# An antibody Fv against an archaeal PRC-barrel domain protein

A glutamate projects from a loop of the target, an archaeal PRC-barrel domain protein, and the heavy chain of the starting antibody fragment gathers around it. All structures and outcomes here come from computation, so the rankings reflect predicted interfaces and no measured affinity.

Target sequence: MKIFAEELRNKEIYSSDGLKLGIIDNLVVDTKTGKVLHILVWPAETVDMTRFRVDSQQRIVLPFNKIKSIKDVVIMAPLSE

Starting heavy and light variable domains: VH: EVQLQESGPSLVKPSQTLSLTCSVTGDPVTSYSWSWIRKFPGNKLEYMGYINNSGETYYHPSLKSRISITRDTSKNQYYLQLNSVTTEDTATYYCASLRGSVWGAGTTVTVSS VL: DIVLTQSPATLSVTPGDSVSLSCRASQSVDKPLHWYQQKSHESPRLLIKYANILQSGIPSRFSGSGSGTDFTLSINSVETEDFGMYFCQQLYQNPSTFGGGTKLEIK

Modelled complex:
Amino acid sequence: MKIFAEELRNKEIYSSDGLKLGIIDNLVVDTKTGKVLHILVWPAETVDMTRFRVDSQQRIVLPFNKIKSIKDVVIMAPLSE
Amino acid sequence: EVQLQESGPSLVKPSQTLSLTCSVTGDPVTSYSWSWIRKFPGNKLEYMGYINNSGETYYHPSLKSRISITRDTSKNQYYLQLNSVTTEDTATYYCASLRGSVWGAGTTVTVSS
Amino acid sequence: DIVLTQSPATLSVTPGDSVSLSCRASQSVDKPLHWYQQKSHESPRLLIKYANILQSGIPSRFSGSGSGTDFTLSINSVETEDFGMYFCQQLYQNPSTFGGGTKLEIK
Repeated sequence: MKIFAEELRNKEIYSSDGLKLGIIDNLVVDTKTGKVLHILVWPAETVDMTRFRVDSQQRIVLPFNKIKSIKDVVIMAPLSE
Repeated sequence: EVQLQESGPSLVKPSQTLSLTCSVTGDPVTSYSWSWIRKFPGNKLEYMGYINNSGETYYHPSLKSRISITRDTSKNQYYLQLNSVTTEDTATYYCASLRGSVWGAGTTVTVSS
Repeated sequence: DIVLTQSPATLSVTPGDSVSLSCRASQSVDKPLHWYQQKSHESPRLLIKYANILQSGIPSRFSGSGSGTDFTLSINSVETEDFGMYFCQQLYQNPSTFGGGTKLEIK
């Protein structure tokens, strides 16, 4: 599936167990490989920030390779391994 | 849907302790981070502090020596305690979710002898 | 503390006018800047979060823009229910702070 990066911005993002994670703000790309590494997310009200990697702007940092589906909302595969 | 309701005294004497309760309905108190915000006469808003999902707290530096925010998961409530109040603490006190999507109705507290 | 300066202090308009309210930060707050409406005898109501994201249930005539130090709340075609106080809040750095407010009133 192909999508423009701007189309991801402002989509809601959930974990596969139905937990609302927040709203996608931006992506982090490795310029050497062209791979998208991370999704930067403005956290939902119910998110426990202590359970996530957080950047200096208080966004949660999620692995891009854990995206399970992209439709009206984005669904993440389970994040714990 | 989550709802918040403040309760506590409307009048407190100087040097006493102001104690307010925020009752949370609709979700467990542990599901959100919660804040206390007050509005002074003249419409100035001050963010007093918060308690996060795990129970860790942050307090405004000007209040740190006399403020406490706690919660009780069995009663589904969280609390504000402000020690050694003065007339400058006269304000409307709000409980609210940390990121501002839910607010209580507010309770007006007057500090006067 | 990060100071938020809102201008103008009072804005008098006729219903149907389009308006812009300014919030300026004393230092960069990036995008964690929220806008609230507060009517008389009510609690604040979240309108815009993270500078430009419309809160669920808020009419689309409200929009936000800006980043860094200069932020704008826009109301396209003001309605009679829109009159009241408007506050900005930064959540970038503790302690979180609010602007002094803009009163939107009928001309």

Numbering runs sequentially along each chain, without an antibody numbering scheme. Binder residues are labelled heavy or light.

The glutamate is target Glu45, within a stretch running from Trp42 to Thr50. The heavy chain meets this stretch, while the light chain meets target Trp42, Ile23, Asp25 and Gln57. Each candidate is made from the template, the best design so far, and compared with it.

## Candidate 1

Heavy p.Arg99Met ranks far lower, and the template stays. In CDR-H3, heavy Arg99 lies against target Pro43 and Glu45. Its side chain hydrogen-bonds to the backbone of Ala44 and Glu45, and its own backbone bonds to Glu45. The methionine variant yields no reliable pose. Methionine is long and flexible but lacks arginine's charge and hydrogen-bond donors, which may matter beside an acidic loop.

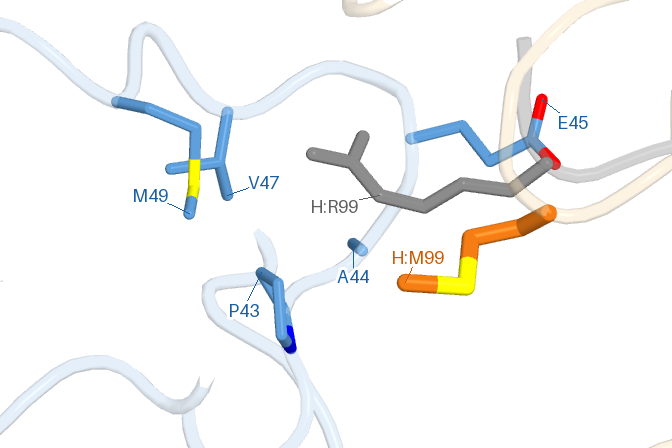
Heavy p.Arg99Met near target Pro43, Ala44 and Glu45, with the old side chain gray, the new one orange and target residues blue. In every panel, a dashed line is a polar contact in that particular model; the discussion ignores those that don't recur across predictions.

## Candidate 2

With heavy p.Asn53Ile, predicted binding is stronger, and this becomes the template. The CDR-H2 asparagine hydrogen-bonds to the backbone of target Thr46 and touches Asp48. Isoleucine gives up that bond but rests along Thr46, Val47 and Asp48, so broader coverage of the loop plausibly explains the gain. Elsewhere, light Ile53 reaches target Asn10, and heavy Arg99 loses its bond to the Ala44 backbone.

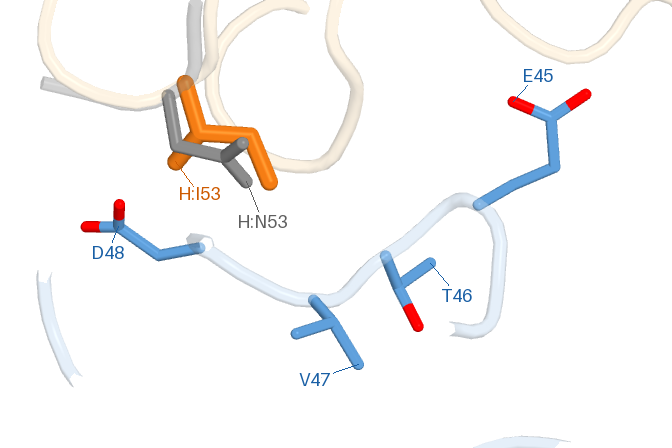
Heavy p.Asn53Ile beside target Thr46, Val47 and Asp48.

## Candidate 3

Light p.Tyr50Asp sharply decreases predicted affinity and is dropped. The CDR-L2 tyrosine sits against target Trp42, whereas the aspartate variant cannot be placed with confidence. A short, charged side chain is probably a poor substitute for an aromatic ring against the broad indole surface.

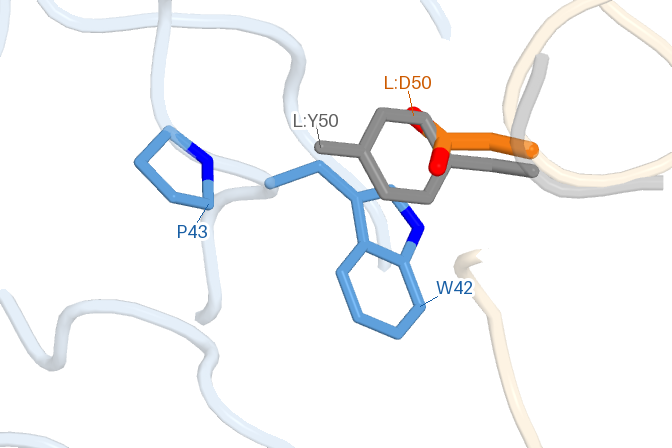
Light p.Tyr50Asp, overlaid on the template's pose, with target Trp42 and Pro43.

## Candidate 4

Heavy p.Ile53Trp + heavy p.Leu98Tyr + heavy p.Arg99Asn + light p.Lys31Asn ranks far below the template, which is kept. In the template, heavy Ile53 covers target Thr46 to Asp48, heavy Leu98 grazes Glu45, and heavy Arg99 meets Pro43 and Glu45. Light Lys31, in CDR-L1, touches target Trp42 and forms a salt bridge with Asp25, though it also lies near the like-charged Arg9. No dependable complex emerges. Removing positive charges and adding bulk could both contribute, but their effects cannot be separated.

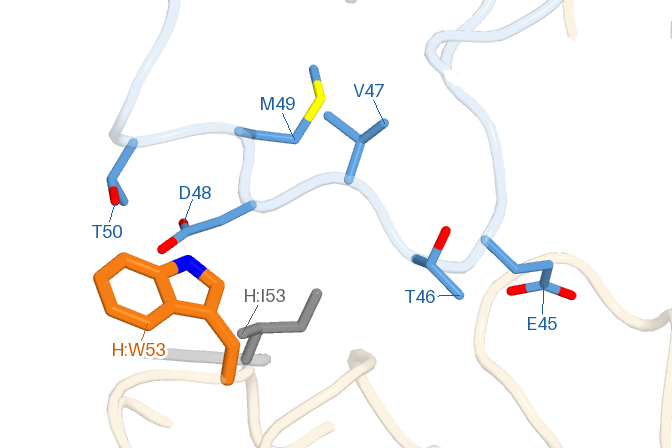
Heavy p.Ile53Trp, overlaid on the template's pose, near target Thr46, Val47 and Asp48.

## Candidate 5

For heavy p.Ser33Leu + heavy p.Leu98Tyr + heavy p.Arg99Lys + heavy p.Ser101Asn, predicted binding is much weaker, and none is retained. All these positions border target Glu45: heavy Ser33 and Leu98 skim it, Arg99 lies against it, and Ser101 hydrogen-bonds to it through both backbone and side chain. The variant's pose is uncertain. Larger residues may crowd the glutamate, and lysine's preserved charge does not rescue this combination.

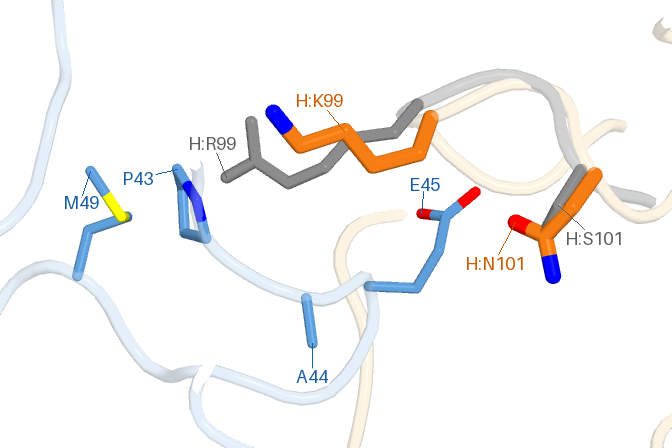
Heavy p.Arg99Lys + heavy p.Ser101Asn, overlaid on the template's pose, around target Pro43, Ala44 and Glu45.

## Candidate 6

Heavy p.Arg99Val ranks much lower, leaving the template unchanged. Arginine's contacts with target Pro43 and Glu45 give way to a model with no trustworthy placement. Short, branched and neutral, valine probably supplies neither the reach nor the polar chemistry this loop favors.

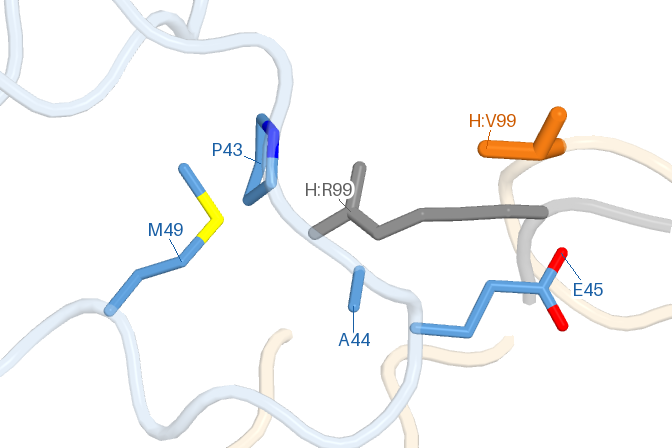
Heavy p.Arg99Val near target Pro43, Ala44 and Glu45.

## Candidate 7

Predicted affinity increases with light p.Asp30Gly, which is carried forward. The CDR-L1 aspartate touches and hydrogen-bonds to target Gln57, while glycine hardly reaches it. The neighbors take over: the backbone of light Lys31 now bonds to Gln57, and light Pro32 rests against it. Light Ile53 loses its contact with target Asn10. Removing the side chain seems to let the loop settle more closely around the glutamine.

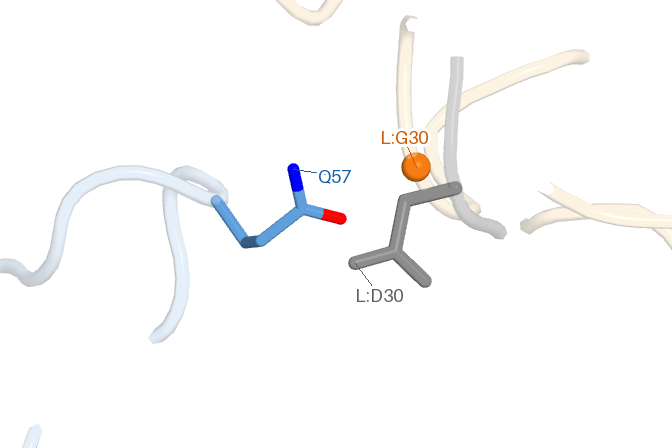
Light p.Asp30Gly beside target Gln57.

## Candidate 8

Heavy p.Arg99Trp weakens predicted binding and is set aside. Tryptophan keeps the contacts with target Pro43 and Glu45, preserves the backbone hydrogen bond to Glu45, and also reaches Gln58. These contacts alone do not explain the drop. The large ring may replace some of arginine's surface while missing its electrostatic attraction to the acidic loop.

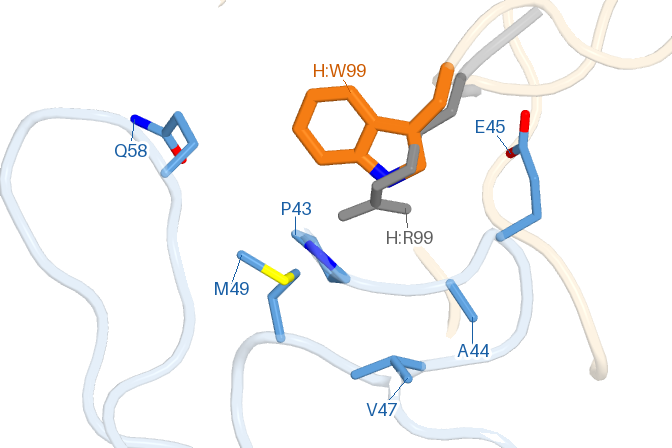
Heavy p.Arg99Trp with target Pro43, Glu45 and Gln58.

## Candidate 9

Heavy p.Arg99Pro ranks far lower, so arginine stays. The template uses this position to touch target Pro43 and to bond to Glu45 through its backbone, but the proline variant has no convincing pose. Besides removing the charge, proline lacks a backbone NH and restricts loop shape, either of which could disturb the hold on Glu45.

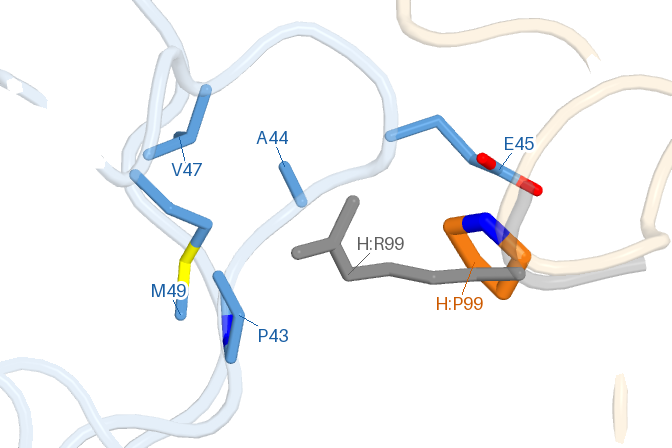
Heavy p.Arg99Pro, overlaid on the template's pose, near target Pro43, Ala44 and Glu45.

## Candidate 10

Heavy p.Tyr32Trp + heavy p.Ile53Gln + light p.Val29Ile + light p.Tyr50Trp ranks higher and becomes the template. In CDR-H1, heavy Trp32 covers target Glu45 and Thr46 as tyrosine does. Heavy Gln53 trades isoleucine's nonpolar contacts with Thr46 and Val47 for hydrogen bonds to their backbone, and still touches Asp48. Light Ile29 bonds through its backbone to target Gln57, which valine only brushes. Light Trp50 extends the aromatic contact from target Trp42 to Pro43.

Meanwhile, the heavy Arg99 side chain regains bonds to the backbone of Ala44 and Glu45, and light Tyr92 no longer rests on Gln57. Broader aromatic surfaces and added hydrogen bonds are plausible contributors, but the gain belongs to the set.

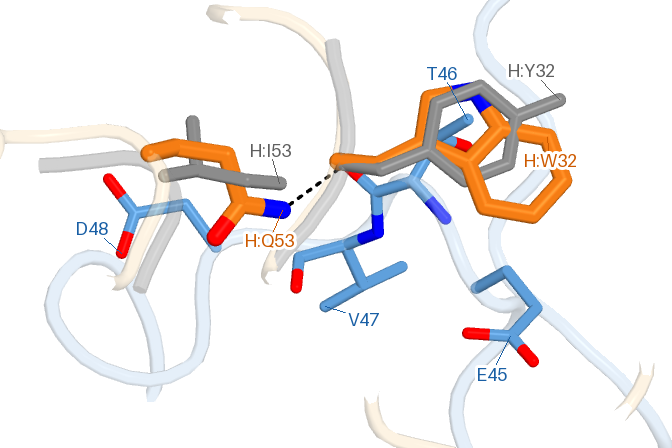
Heavy p.Ile53Gln + heavy p.Tyr32Trp along target Glu45, Thr46, Val47 and Asp48.

## Candidate 11

With heavy p.Trp32Tyr + heavy p.Gln53Lys + heavy p.Leu98Asn + light p.Ile29His, predicted affinity falls steeply, and the template stands. The replacements affect the ring over target Glu45 and Thr46, the bonds to the Thr46 and Val47 backbone, a marginal contact with Glu45, and the light-chain backbone bond to Gln57. No pose is well supported. Tyrosine at heavy 32 is compatible with earlier templates, so suspicion leans toward the other replacements, without singling one out.

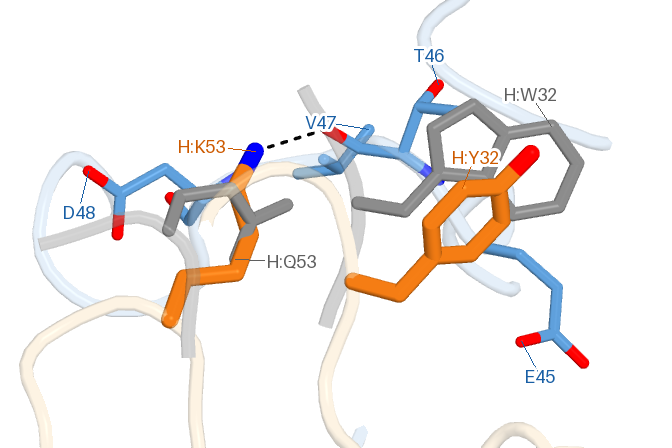
Heavy p.Gln53Lys + heavy p.Trp32Tyr near target Glu45, Thr46, Val47 and Asp48.

## Candidate 12

Heavy p.Trp32Asp + heavy p.Ser101Tyr + light p.Pro32Ile + light p.Tyr92Arg gives far weaker predicted binding and is discarded. In the template, heavy Trp32 and Ser101 flank target Glu45, light Pro32 touches Trp42 and Gln57, and the backbone of light Tyr92, in CDR-L3, bonds to Gln58. The variant does not settle into a credible complex. Aspartate could repel Glu45 and tyrosine could crowd it, though the light-chain changes may matter as much.

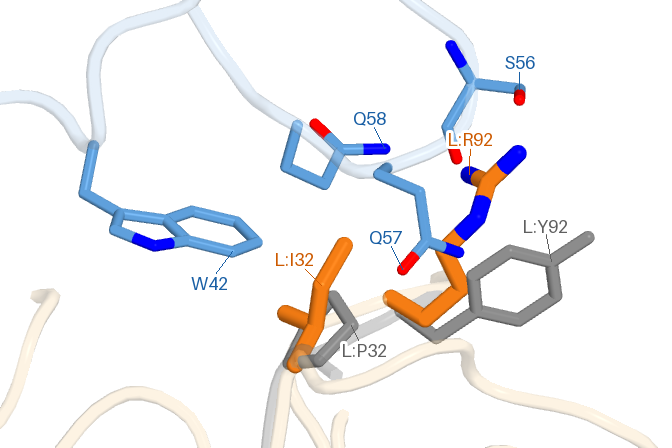
Light p.Tyr92Arg + light p.Pro32Ile, overlaid on the template's pose, with target Trp42, Gln57 and Gln58.

## Candidate 13

Heavy p.Gln53Ile leaves predicted affinity about level, and glutamine is kept. Hydrogen bonds to the backbone of target Thr46 and Val47 give way to close contact along Thr46 to Asp48, and heavy Arg99 loses its side-chain bond to the Glu45 backbone. Polar and nonpolar ways of spanning this stretch appear comparable. This suggests that glutamine is not the main source of the gain in candidate 10.

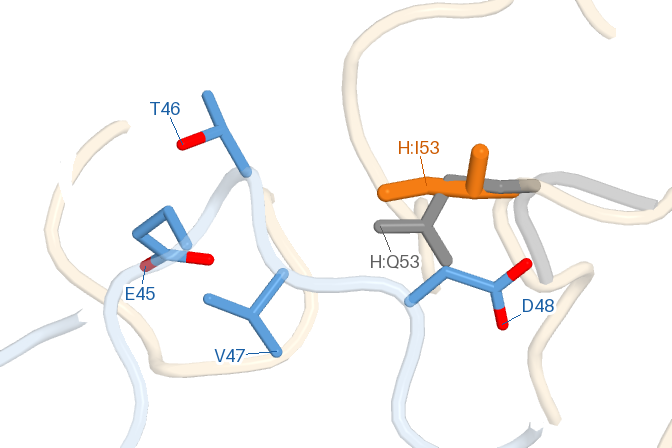
Heavy p.Gln53Ile beside target Thr46, Val47 and Asp48.

## Candidate 14

Heavy p.Gln53Asn + heavy p.Leu98Ile + heavy p.Arg99Leu + light p.Trp50Tyr ranks far lower and is not adopted. Heavy Asn53 keeps the bond to the target Thr46 backbone but misses Val47. Heavy Ile98 gains a backbone bond to Glu45. Heavy Leu99 still touches Glu45 and bonds to it through its backbone, but loses arginine's side-chain bonds and its contacts with Pro43, Ala44 and Met49. Light Tyr50 retains target Trp42 without reaching Pro43. The interface thins in several places, and the arginine's removal is a likely contributor given the single replacements there.

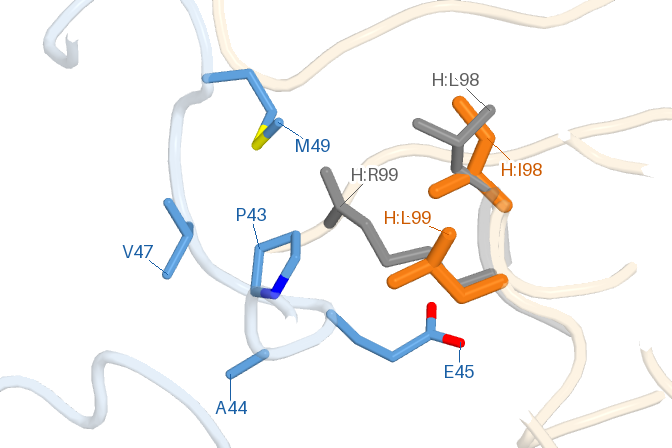
Heavy p.Arg99Leu + heavy p.Leu98Ile with target Pro43, Ala44, Glu45 and Met49.

## Candidate 15

Heavy p.Trp32Thr + heavy p.Ser101Asn + light p.Trp50Met + light p.Ile53Tyr greatly decreases predicted affinity, so the template is unchanged. The set removes the rings covering target Glu45 and Thr46 and target Trp42 and Pro43. It also enlarges both the serine bonded to Glu45 and the isoleucine touching target Ile23. The binder's placement becomes unreliable. Lost aromatic surface is a possible cause, but no replacement is isolated.

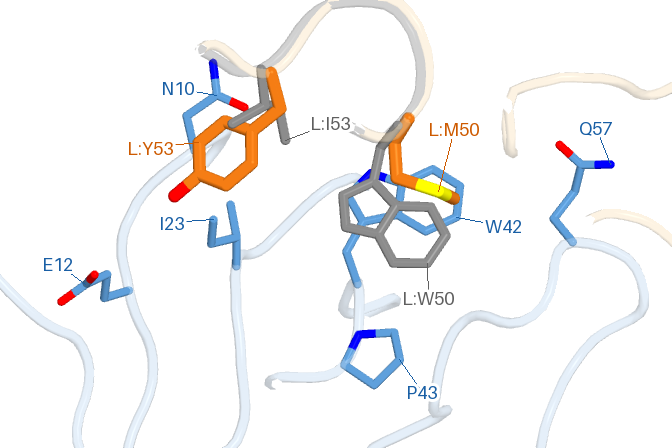
Light p.Trp50Met + light p.Ile53Tyr, overlaid on the template's pose, near target Ile23, Trp42 and Pro43.

## Candidate 16

Predicted binding is much weaker for heavy p.Ser31Asn + heavy p.Ser97Asn + heavy p.Arg99Lys + light p.Lys31Tyr, and the set is dropped. In the template, heavy Ser31 grazes target Thr46, heavy Ser97 hydrogen-bonds to Glu45, and heavy Arg99 spans Pro43 to Glu45 and Met49. Light Lys31 meets target Trp42 and Gln57. No secure pose results. Asparagine and lysine may fail to reproduce the bonding geometry around Glu45, although lysine at heavy 99 appears only in combinations.

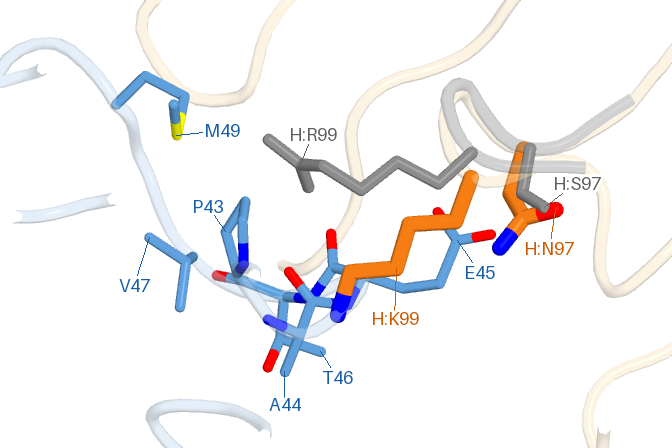
Heavy p.Arg99Lys + heavy p.Ser97Asn, overlaid on the template's pose, around target Pro43, Ala44 and Glu45.

## Candidate 17

Heavy p.Ser31Asp ranks about the same, and serine remains. Either residue makes only glancing contact with target Thr46. This CDR-H1 position probably lies far enough toward the edge to tolerate a negative charge.

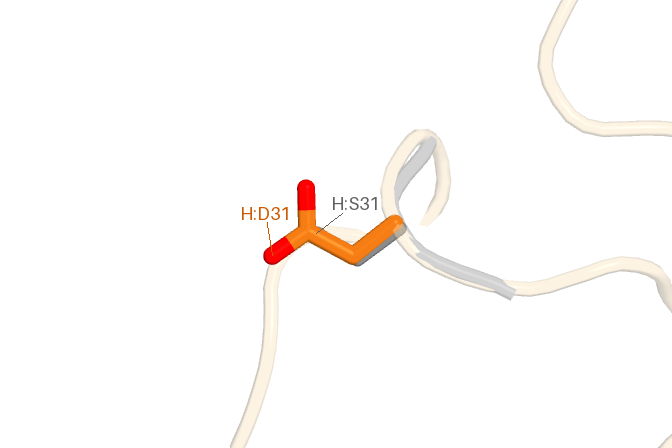
Heavy p.Ser31Asp, with no target residue close enough to be drawn.

## The final design and what the target favors

Candidate 10 is the best design overall, ranking far above the start with a confidently predicted interface. Relative to the start, it carries heavy p.Tyr32Trp + heavy p.Asn53Gln + light p.Val29Ile + light p.Asp30Gly + light p.Tyr50Trp.

Final sequences: VH: EVQLQESGPSLVKPSQTLSLTCSVTGDPVTSWSWSWIRKFPGNKLEYMGYINQSGETYYHPSLKSRISITRDTSKNQYYLQLNSVTTEDTATYYCASLRGSVWGAGTTVTVSS VL: DIVLTQSPATLSVTPGDSVSLSCRASQSIGKPLHWYQQKSHESPRLLIKWANILQSGIPSRFSGSGSGTDFTLSINSVETEDFGMYFCQQLYQNPSTFGGGTKLEIK

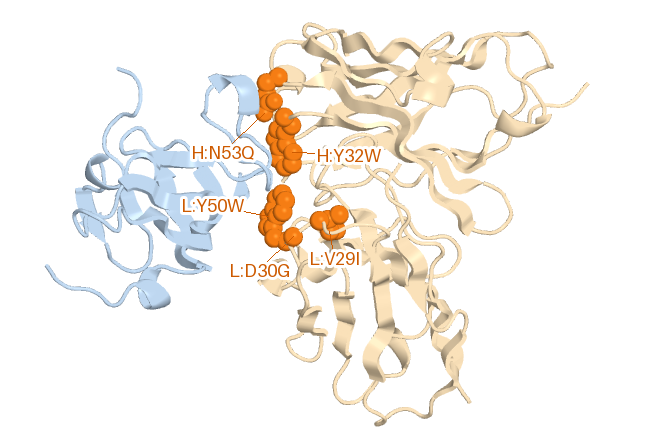
The final complex, with the target pale blue, the binder pale orange and side chains that differ from the start as orange spheres.

The predictions favor a close polar fit around target Glu45, built from heavy Ser97, Arg99, Gly100 and Ser101. Arginine has the clearest support, since every single replacement of it ranks lower. The case for small serines rests on their modelled bonds and on combined replacements.

Beside this core, the models favor aromatic side chains at heavy 32, over target Glu45 and Thr46, and at light 50, over Trp42 and Pro43. Heavy 53 can span target Thr46 to Asp48 with either glutamine or isoleucine. At light 30, glycine is preferred to aspartate, apparently letting the neighboring backbone and light Pro32 engage target Gln57.

The predictions argue against replacing heavy Arg99 or putting aspartate at light 50 and, less certainly, against crowding target Glu45 with larger side chains.